# Fitting a nanobody to a surface of mixed chemistry

A surface that places acidic and basic side chains beside hydrophobic groups and exposed backbone poses an awkward problem. A binder has to cover the greasy parts while offering partners to the polar groups it takes out of water. That was the challenge for a nanobody against a GSKIP domain-containing protein from the fungal family Fomitopsidaceae. Every complex described here was modeled, and every outcome was a prediction rather than a measurement.

Target sequence: MDCQQTVAPSSSVSGSPHSLPDAFPGGELLNALKEHSFGISHYGILRTSPHEAKARVVLLEENVVTVLLTTDGYSIADGDECRGGTFESLEDLLAAVSPRFVESRQQSLIAKLQLLAESEDRQKEI

Starting nanobody: QVQLVESGGGLVQAEGSLRLSCLVSGDVSGSYSMGWYRQAPGKQREFVARIYGDGRTDYADSVRGRFTISKDNSKKTLYLQMGSLQPEDTAVYYCRLLLFEEYWGQGTQVTVSS

The predicted pose of the binder on its target:
Amino acid sequence: MDCQQTVAPSSSVSGSPHSLPDAFPGGELLNALKEHSFGISHYGILRTSPHEAKARVVLLEENVVTVLLTTDGYSIADGDECRGGTFESLEDLLAAVSPRFVESRQQSLIAKLQLLAESEDRQKEI
Amino acid sequence: QVQLVESGGGLVQAEGSLRLSCLVSGDVSGSYSMGWYRQAPGKQREFVARIYGDGRTDYADSVRGRFTISKDNSKKTLYLQMGSLQPEDTAVYYCRLLLFEEYWGQGTQVTVSS
Repeated sequence: MDCQQTVAPSSSVSGSPHSLPDAFPGGELLNALKEHSFGISHYGILRTSPHEAKARVVLLEENVVTVLLTTDGYSIADGDECRGGTFESLEDLLAAVSPRFVESRQQSLIAKLQLLAESEDRQKEI
Repeated sequence: QVQLVESGGGLVQAEGSLRLSCLVSGDVSGSYSMGWYRQAPGKQREFVARIYGDGRTDYADSVRGRFTISKDNSKKTLYLQMGSLQPEDTAVYYCRLLLFEEYWGQGTQVTVSS
């Protein structure tokens, strides 16, 4: 009721069309969770349908949140309610609710910048 | 149905070493974090070390540099290698697994004598 898109309260999980791994929204949600596993403790897909995908995510802070993906983007579901608006990416959602995700991302970025600096040194001859 | 069983505790002299093990039984898949906590007599349970699903580790300041957490996914076993042990490390050590709910082992006693 706090979001533009409300998950139907009694939707059954059974018989959900199984999408290809890349398909929106279930495949996209799963891929995003895998990509950001460095910054979360655990996750599992709760349900998928042609119109929405839900996952339960354990943050590095050890809180559990439910992530919803629809055509409107990513949001946090609390039962039938959305909280904190809609995000364009899972990364943006996690950064908004998980300071430890941000810390982990910063460490990953630092490592990548160090690798690039090393590569750039080899390419200074140009 | 997930269960955690610690082992490897015991009595050890100061400056000694000890390795704790935690066997995970049950069906556990996917990315997950595990850790070690300890509780000394009359004190609250405190964090010791954590290993994340991607292998990164985190330590309490009091044990950093002396303790090493690791896991062997093929054996479903979490380890805590404890070195340079001091009497202050005396506690019951607990293994913790965090999925959507929290699982604890029974604890194993570590006693460090001077």

Numbering runs sequentially along each chain and follows no antibody scheme.

In the starting model, the nanobody's first binding loop, CDR1, met target Ser41 and His42. Binder Arg50 in CDR2 and Arg96 in CDR3 formed salt bridges with target Glu62, while binder Asp58 paired with target Arg100. Binder Phe100 lay across the target's strands. This sequence was the first working design.

## 1. Positions 29 and 101

Changing serine 29 to leucine and glutamate 101 to threonine gave a much poorer predicted binder. Ser29 in CDR1 had only grazed target His42, and Glu101 in CDR3 had no lasting partner. The mutant could not be placed reliably on the target, which those sparse contacts did not explain.

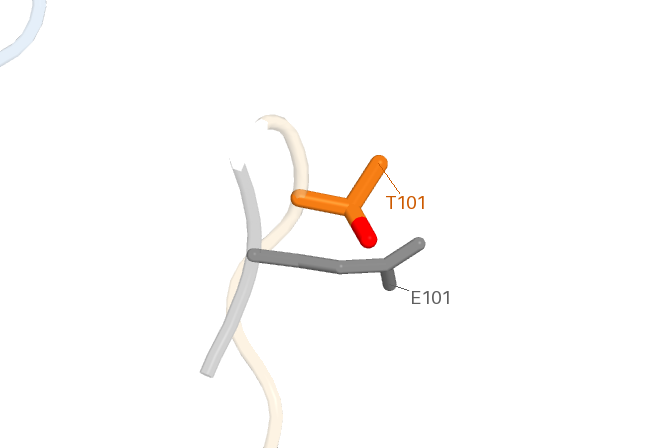
Glutamate 101 to threonine, with the old side chain gray and the new one orange; target residues, blue in close-ups, are too distant to appear here. In every panel, a dashed line is a polar contact in that particular model; the discussion ignores those that don't recur across predictions.

## 2. Positions 31 and 52

Serine 31 to lysine with tyrosine 52 to leucine was a predicted loss. The backbone of Ser31 had hydrogen-bonded to target His42, while Tyr52 in CDR2 had rested against target Leu60 and hydrogen-bonded to target Arg100. Leucine has no hydroxyl to make that bond, but the mutant's placement was uncertain, and neither replacement could be blamed alone.

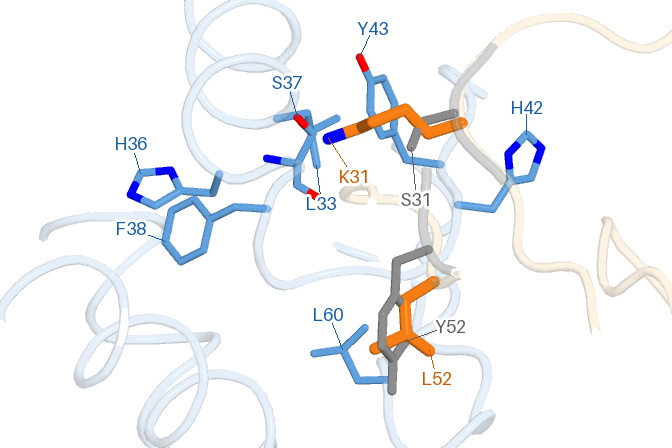
Serine 31 to lysine and tyrosine 52 to leucine, laid onto the earlier pose near target residues including His42 and Leu60.

## 3. Positions 32 and 52

Tyrosine 32 to asparagine with tyrosine 52 to leucine produced a large predicted gain, and both entered the working design. Tyr32 had only brushed target Ser41 and His42, whereas Asn32 made a backbone-to-backbone hydrogen bond with that serine. Leu52 lay against target Arg100, giving up tyrosine's hydrogen bond there and its contact with target Leu60.

Elsewhere, binder Ser33 gained a hydrogen bond to target Glu62, binder Asp54 met target Leu60, and binder Arg56 bonded to the backbone of target Arg100. Smaller side chains may have let the loops settle differently, though the contributions were not separated.

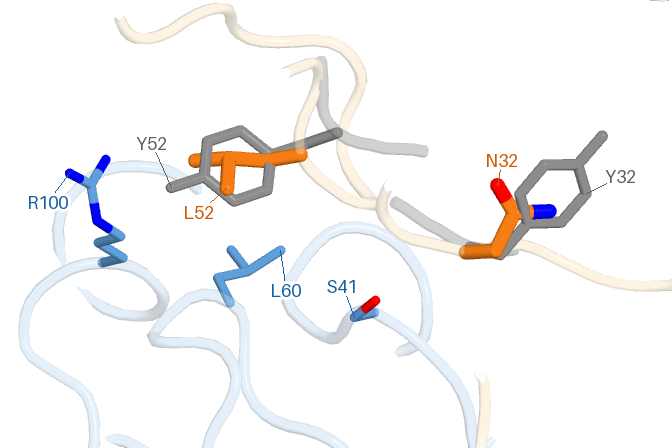
Tyrosine 52 to leucine and tyrosine 32 to asparagine, with the old binder laid onto the new pose beside target Ser41, Leu60 and Arg100.

## 4. Position 50

Arginine 50 to serine was strongly disfavored by the calculation. Arg50 had pressed against target Glu62 and formed a salt bridge with it, despite the nearby positive charge of target Arg100. With serine, no dependable binding arrangement emerged. Arginine's reach and charge were probably worth more than any relief from repulsion.

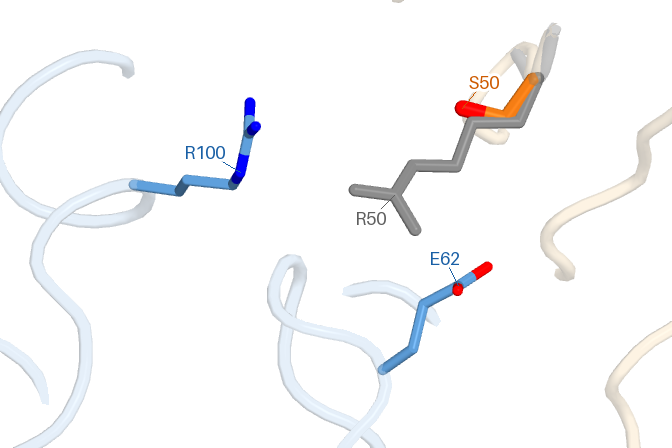
Arginine 50 to serine, laid onto the earlier pose with target Glu62 and Arg100.

## 5. Positions 54 and 100

The mutant carrying aspartate 54 to tyrosine and phenylalanine 100 to isoleucine was a poorer predicted binder. Tyr54 traded aspartate's contact with target Leu60 for target Ser37 and Tyr43, hydrogen-bonding to the latter. Phe100 had covered target His42, Tyr43, Arg56 and Val58, but Ile100 reached only the arginine.

The nanobody shifted, gaining CDR2 contacts while CDR1 lost hydrogen bonds to target Ser41 and His42. The new contacts apparently did not repay those surrendered.

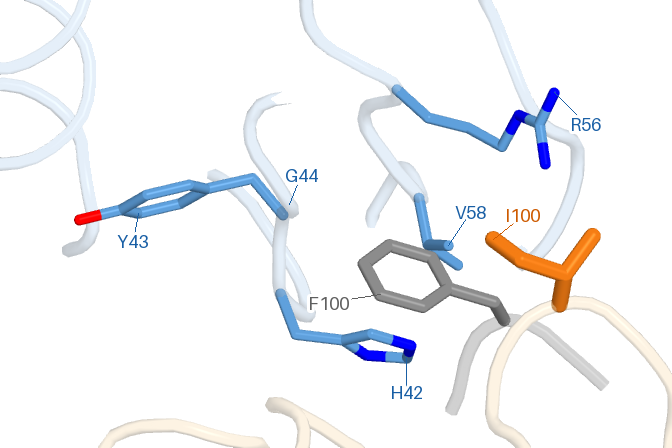
Phenylalanine 100 to isoleucine beside target His42, Tyr43, Gly44, Arg56 and Val58.

## 6. Positions 50 and 54

Arginine 50 to threonine plus aspartate 54 to glutamate brought a large predicted loss. No trustworthy complex remained. Threonine could not reproduce the salt bridge to target Glu62, and glutamate lengthened an acidic side chain that had touched target Leu60. Losing the arginine may have been enough, as it was in mutant 4.

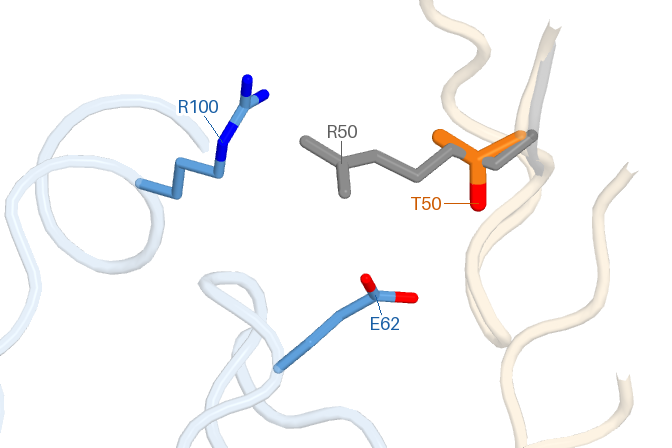
Arginine 50 to threonine, laid onto the earlier pose with target Glu62 and Arg100.

## 7. Positions 31 and 54

Serine 31 to lysine with aspartate 54 to asparagine made a better predicted binder, which became the working design. Lys31 only skimmed target His42, giving up serine's hydrogen bonds to that residue and target Ser41. Where Asp54 had leaned on target Leu60, Asn54 hydrogen-bonded to the backbone of target Phe38 and Ile40, nestled against that isoleucine, and bonded backbone to backbone with target Ser41.

Binder Leu52 and Gly53 also engaged target Ser41, while binder Asn32 and Ser33 released it. Unlike aspartate, asparagine can donate side-chain hydrogen bonds, which plausibly suited the target loop's backbone carbonyls.

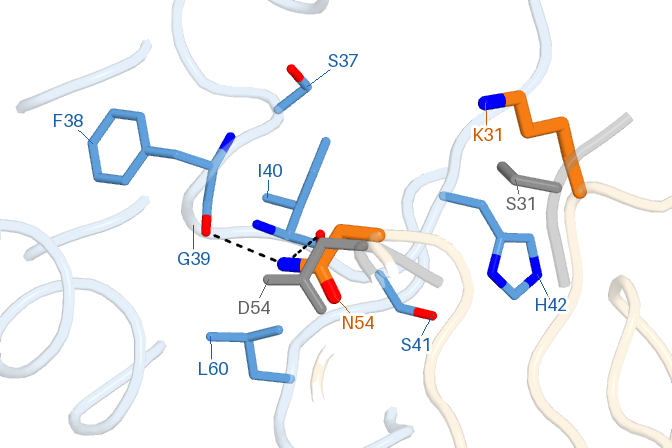
Aspartate 54 to asparagine and serine 31 to lysine, with the old binder laid onto the new pose near target Ser37 through His42 and Leu60.

## 8. Positions 52 and 58

Leucine 52 to tyrosine together with aspartate 58 to glutamate was heavily disfavored by the calculation. Leu52 had fitted against target Ser41, Leu60 and Glu62, but tyrosine kept only Leu60. Glu58 preserved the salt bridge to target Arg100, while binder Asn54 lost its packing with target Ile40. The ring may have disturbed CDR2, although the longer acid could also have contributed.

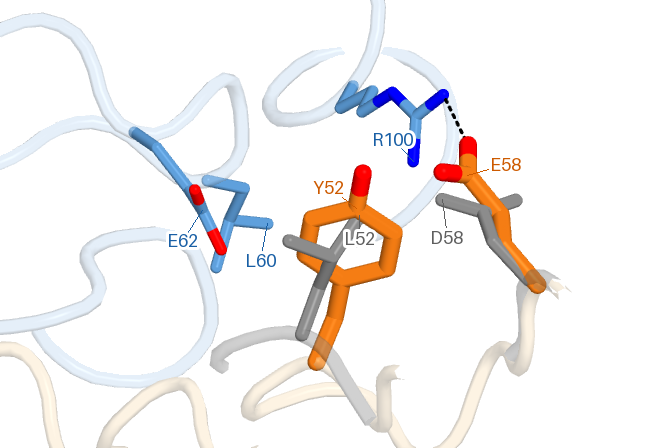
Leucine 52 to tyrosine and aspartate 58 to glutamate, with the old binder laid onto the new pose by target Leu60, Glu62 and Arg100.

## 9. Positions 98 and 100

Changing leucine 98 to phenylalanine and phenylalanine 100 to alanine caused a large predicted loss. Leu98 had touched target Glu62 and hydrogen-bonded through its backbone to target His42. Phe100 had spanned target His42, Tyr43, Gly44, Arg56 and Val58, a surface far beyond alanine's reach. The mutant found no convincing placement, suggesting that a ring at 98 could not substitute for one at 100.

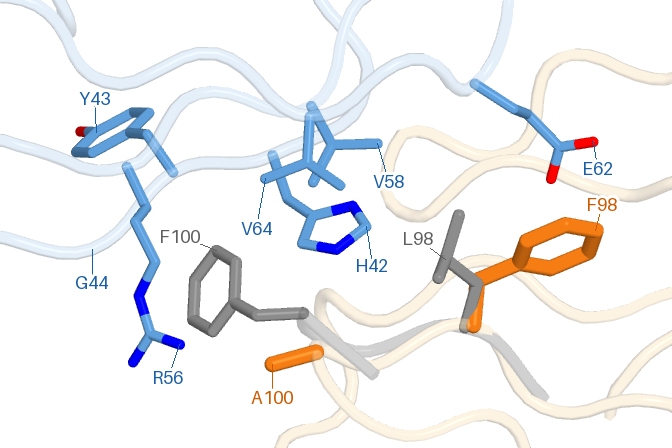
Phenylalanine 100 to alanine and leucine 98 to phenylalanine, laid onto the earlier pose near target residues including His42, Tyr43, Val58 and Glu62.

## 10. Position 56

Arginine 56 to aspartate yielded a poorer predicted binder. This CDR2 arginine had formed a salt bridge with target Glu103 and a hydrogen bond with target Ser104, while sitting near target Arg100. Aspartate found no steady partner, even with that opposite charge available.

CDR1 gained contacts, but binder Leu52 lost target Ser41 and Leu60, and binder Gly53 lost its bond to that serine. An acid may have been unwelcome near target Glu103.

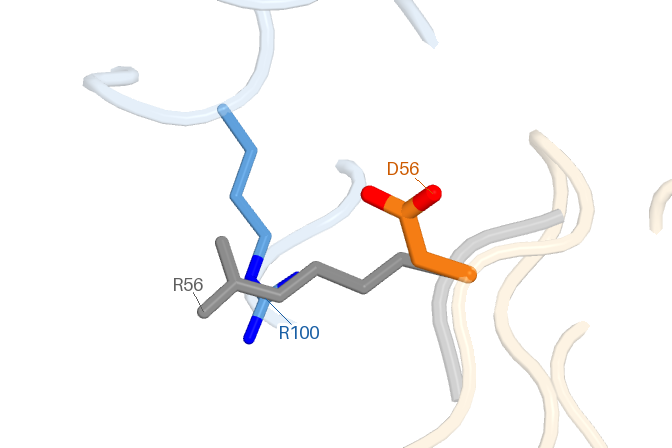
Arginine 56 to aspartate, with the old binder laid onto the new pose beside target Arg100.

## 11. Positions 52 and 56

With leucine 52 to phenylalanine and arginine 56 to phenylalanine, the predicted loss was large. Phe52 contacted target Leu60 and Arg100 but left target Ser41 and Glu62. Phe56 exchanged arginine's polar contacts for packing against target Gln107. Binder Gly53 and Asn54 lost their backbone bonds to target Ser41, again hinting that aromatic bulk unsettled CDR2.

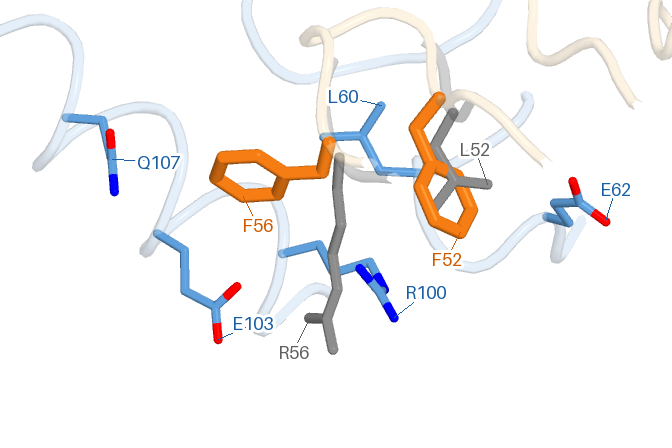
Arginine 56 and leucine 52 each to phenylalanine, with the old binder laid onto the new pose near target Leu60, Glu62, Arg100, Glu103 and Gln107.

## 12. Position 54

Asparagine 54 to alanine was sharply disfavored by the calculation. Alanine lacks the amide that had bonded to the backbone of target Phe38 and Ile40, and the nanobody's position became uncertain. Because this replacement came alone, it was good evidence that the asparagine side chain helped anchor the modeled complex.

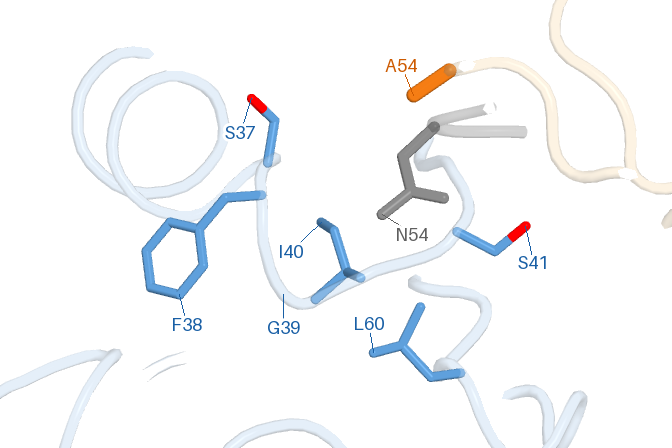
Asparagine 54 to alanine, laid onto the earlier pose with target Ser37 through Ser41 and Leu60.

## 13. Positions 33 and 52

Combining serine 33 to lysine with leucine 52 to tyrosine gave a far poorer predicted binder. Ser33 had hydrogen-bonded to target Glu62, which binder Leu52 also touched. Lysine might have complemented that acid, yet no reliable complex resulted. Enlarging both side chains may have crowded the area.

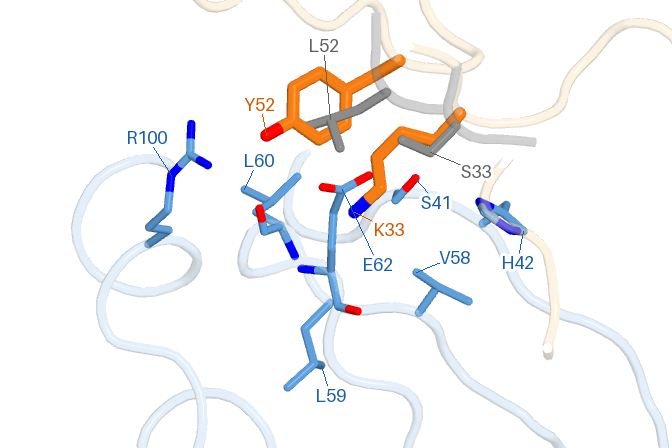
Leucine 52 to tyrosine and serine 33 to lysine, laid onto the earlier pose near target residues including Ser41, Leu60 and Glu62.

## 14. Positions 33 and 54

Serine 33 to arginine and asparagine 54 to glycine led to a large predicted loss. The mutant had no well-defined seat on the target. It lacked both the small hydroxyl partner for target Glu62 and the amide that had held target Phe38 and Ile40. Given mutant 12, the missing asparagine could have sufficed, leaving arginine's effect unclear.

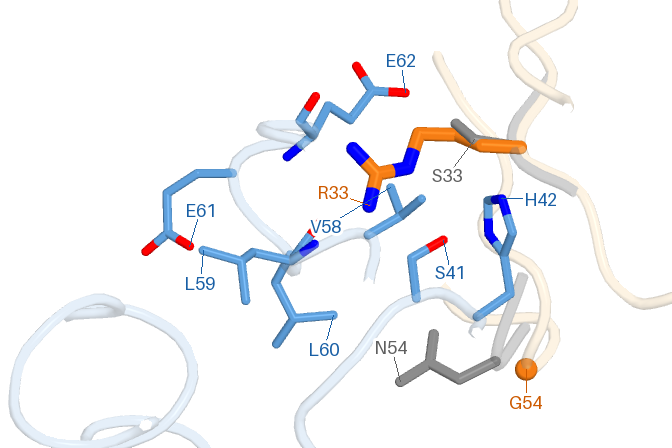
Asparagine 54 to glycine and serine 33 to arginine, laid onto the earlier pose near target residues including Ser41, His42, Leu60 and Glu62.

## 15. Positions 52 and 98

Leucine 52 to phenylalanine alongside leucine 98 to phenylalanine was strongly disfavored by the calculation. Both leucines had rested against target Glu62, and without them the nanobody could not be positioned with confidence. Rigid rings may have fitted poorly where smaller, branched side chains had sat, though neither replacement was tested alone.

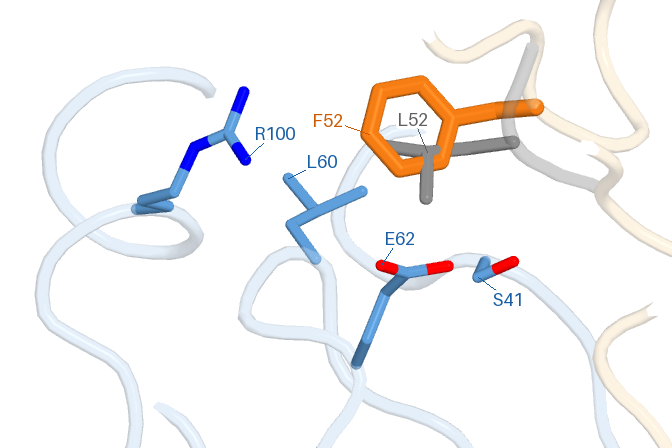
Leucine 52 to phenylalanine, laid onto the earlier pose with target Ser41, Leu60, Glu62 and Arg100.

## 16. Positions 50 and 98

The mutant with arginine 50 to histidine and leucine 98 to asparagine was a much poorer predicted binder. Both original residues had contacted target Glu62, and no credible arrangement survived. Histidine is shorter than arginine and mostly neutral, so it probably could not sustain the salt bridge. Asparagine also offered less hydrophobic surface than leucine.

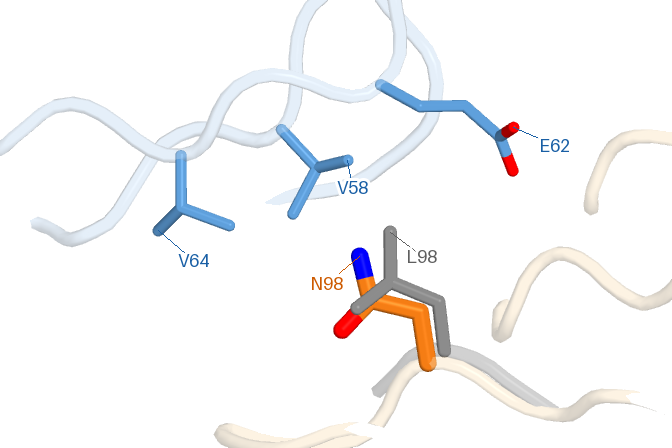
Leucine 98 to asparagine, laid onto the earlier pose with target Val58, Glu62 and Val64.

## 17. Position 32

Asparagine 32 to tyrosine, restoring the starting residue, was a predicted gain and was kept. Either side chain made only glancing contact with target His42, and binder Arg56 lost its hydrogen bond to target Ser104. The contacts did not explain the improvement.

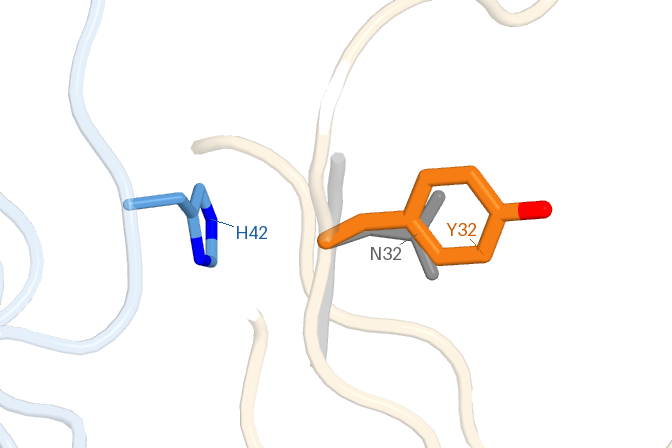
Asparagine 32 to tyrosine beside target His42.

## The resulting design

Mutant 17 was the best design overall and a far better predicted binder than the start.

Final nanobody: QVQLVESGGGLVQAEGSLRLSCLVSGDVSGKYSMGWYRQAPGKQREFVARILGNGRTDYADSVRGRFTISKDNSKKTLYLQMGSLQPEDTAVYYCRLLLFEEYWGQGTQVTVSS

It retained serine 31 to lysine, tyrosine 52 to leucine and aspartate 54 to asparagine. The first two had together been a predicted loss in mutant 2, so Asn54 alone separated that disfavored sequence from the best one.

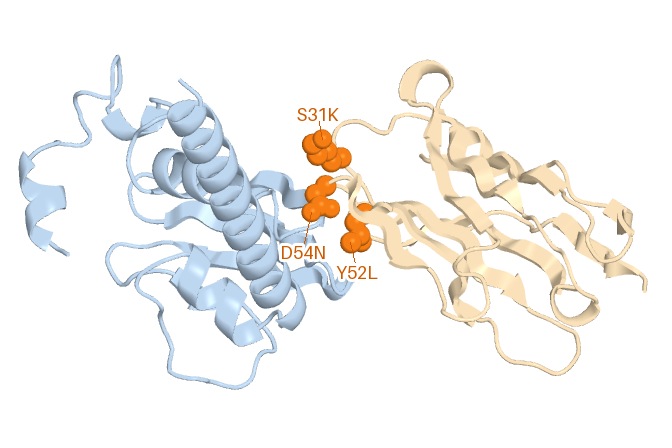
The whole final complex, with the target pale blue, the binder pale orange, and side chains that differ from the start as orange spheres.

## What this target wants from a binder

The predictions favored asparagine at binder position 54, bonding to the backbone of target Phe38 and Ile40, with the main chain of binder Gly53 and Asn54 holding target Ser41. Around target Glu62, they favored a long, positive arginine at binder position 50, accompanied by binder Arg96, a small hydrogen-bonding Ser33, and leucines at 52 and 98.

The best model also kept the broad ring of binder Phe100 across the target's strands, backbone bonds from binder Leu98 and Leu99 to target His42, and binder Asp58 opposite target Arg100. Binder positions 31 and 32 contributed little direct contact.

The clearest things to avoid in the binder, from single replacements, were trimming Arg50 or Asn54 and putting aspartate at 56. In paired replacements, where blame was less certain, the predictions also disfavored aromatic rings in place of Leu52 or Leu98, long basic side chains at 33, and smaller residues at 100.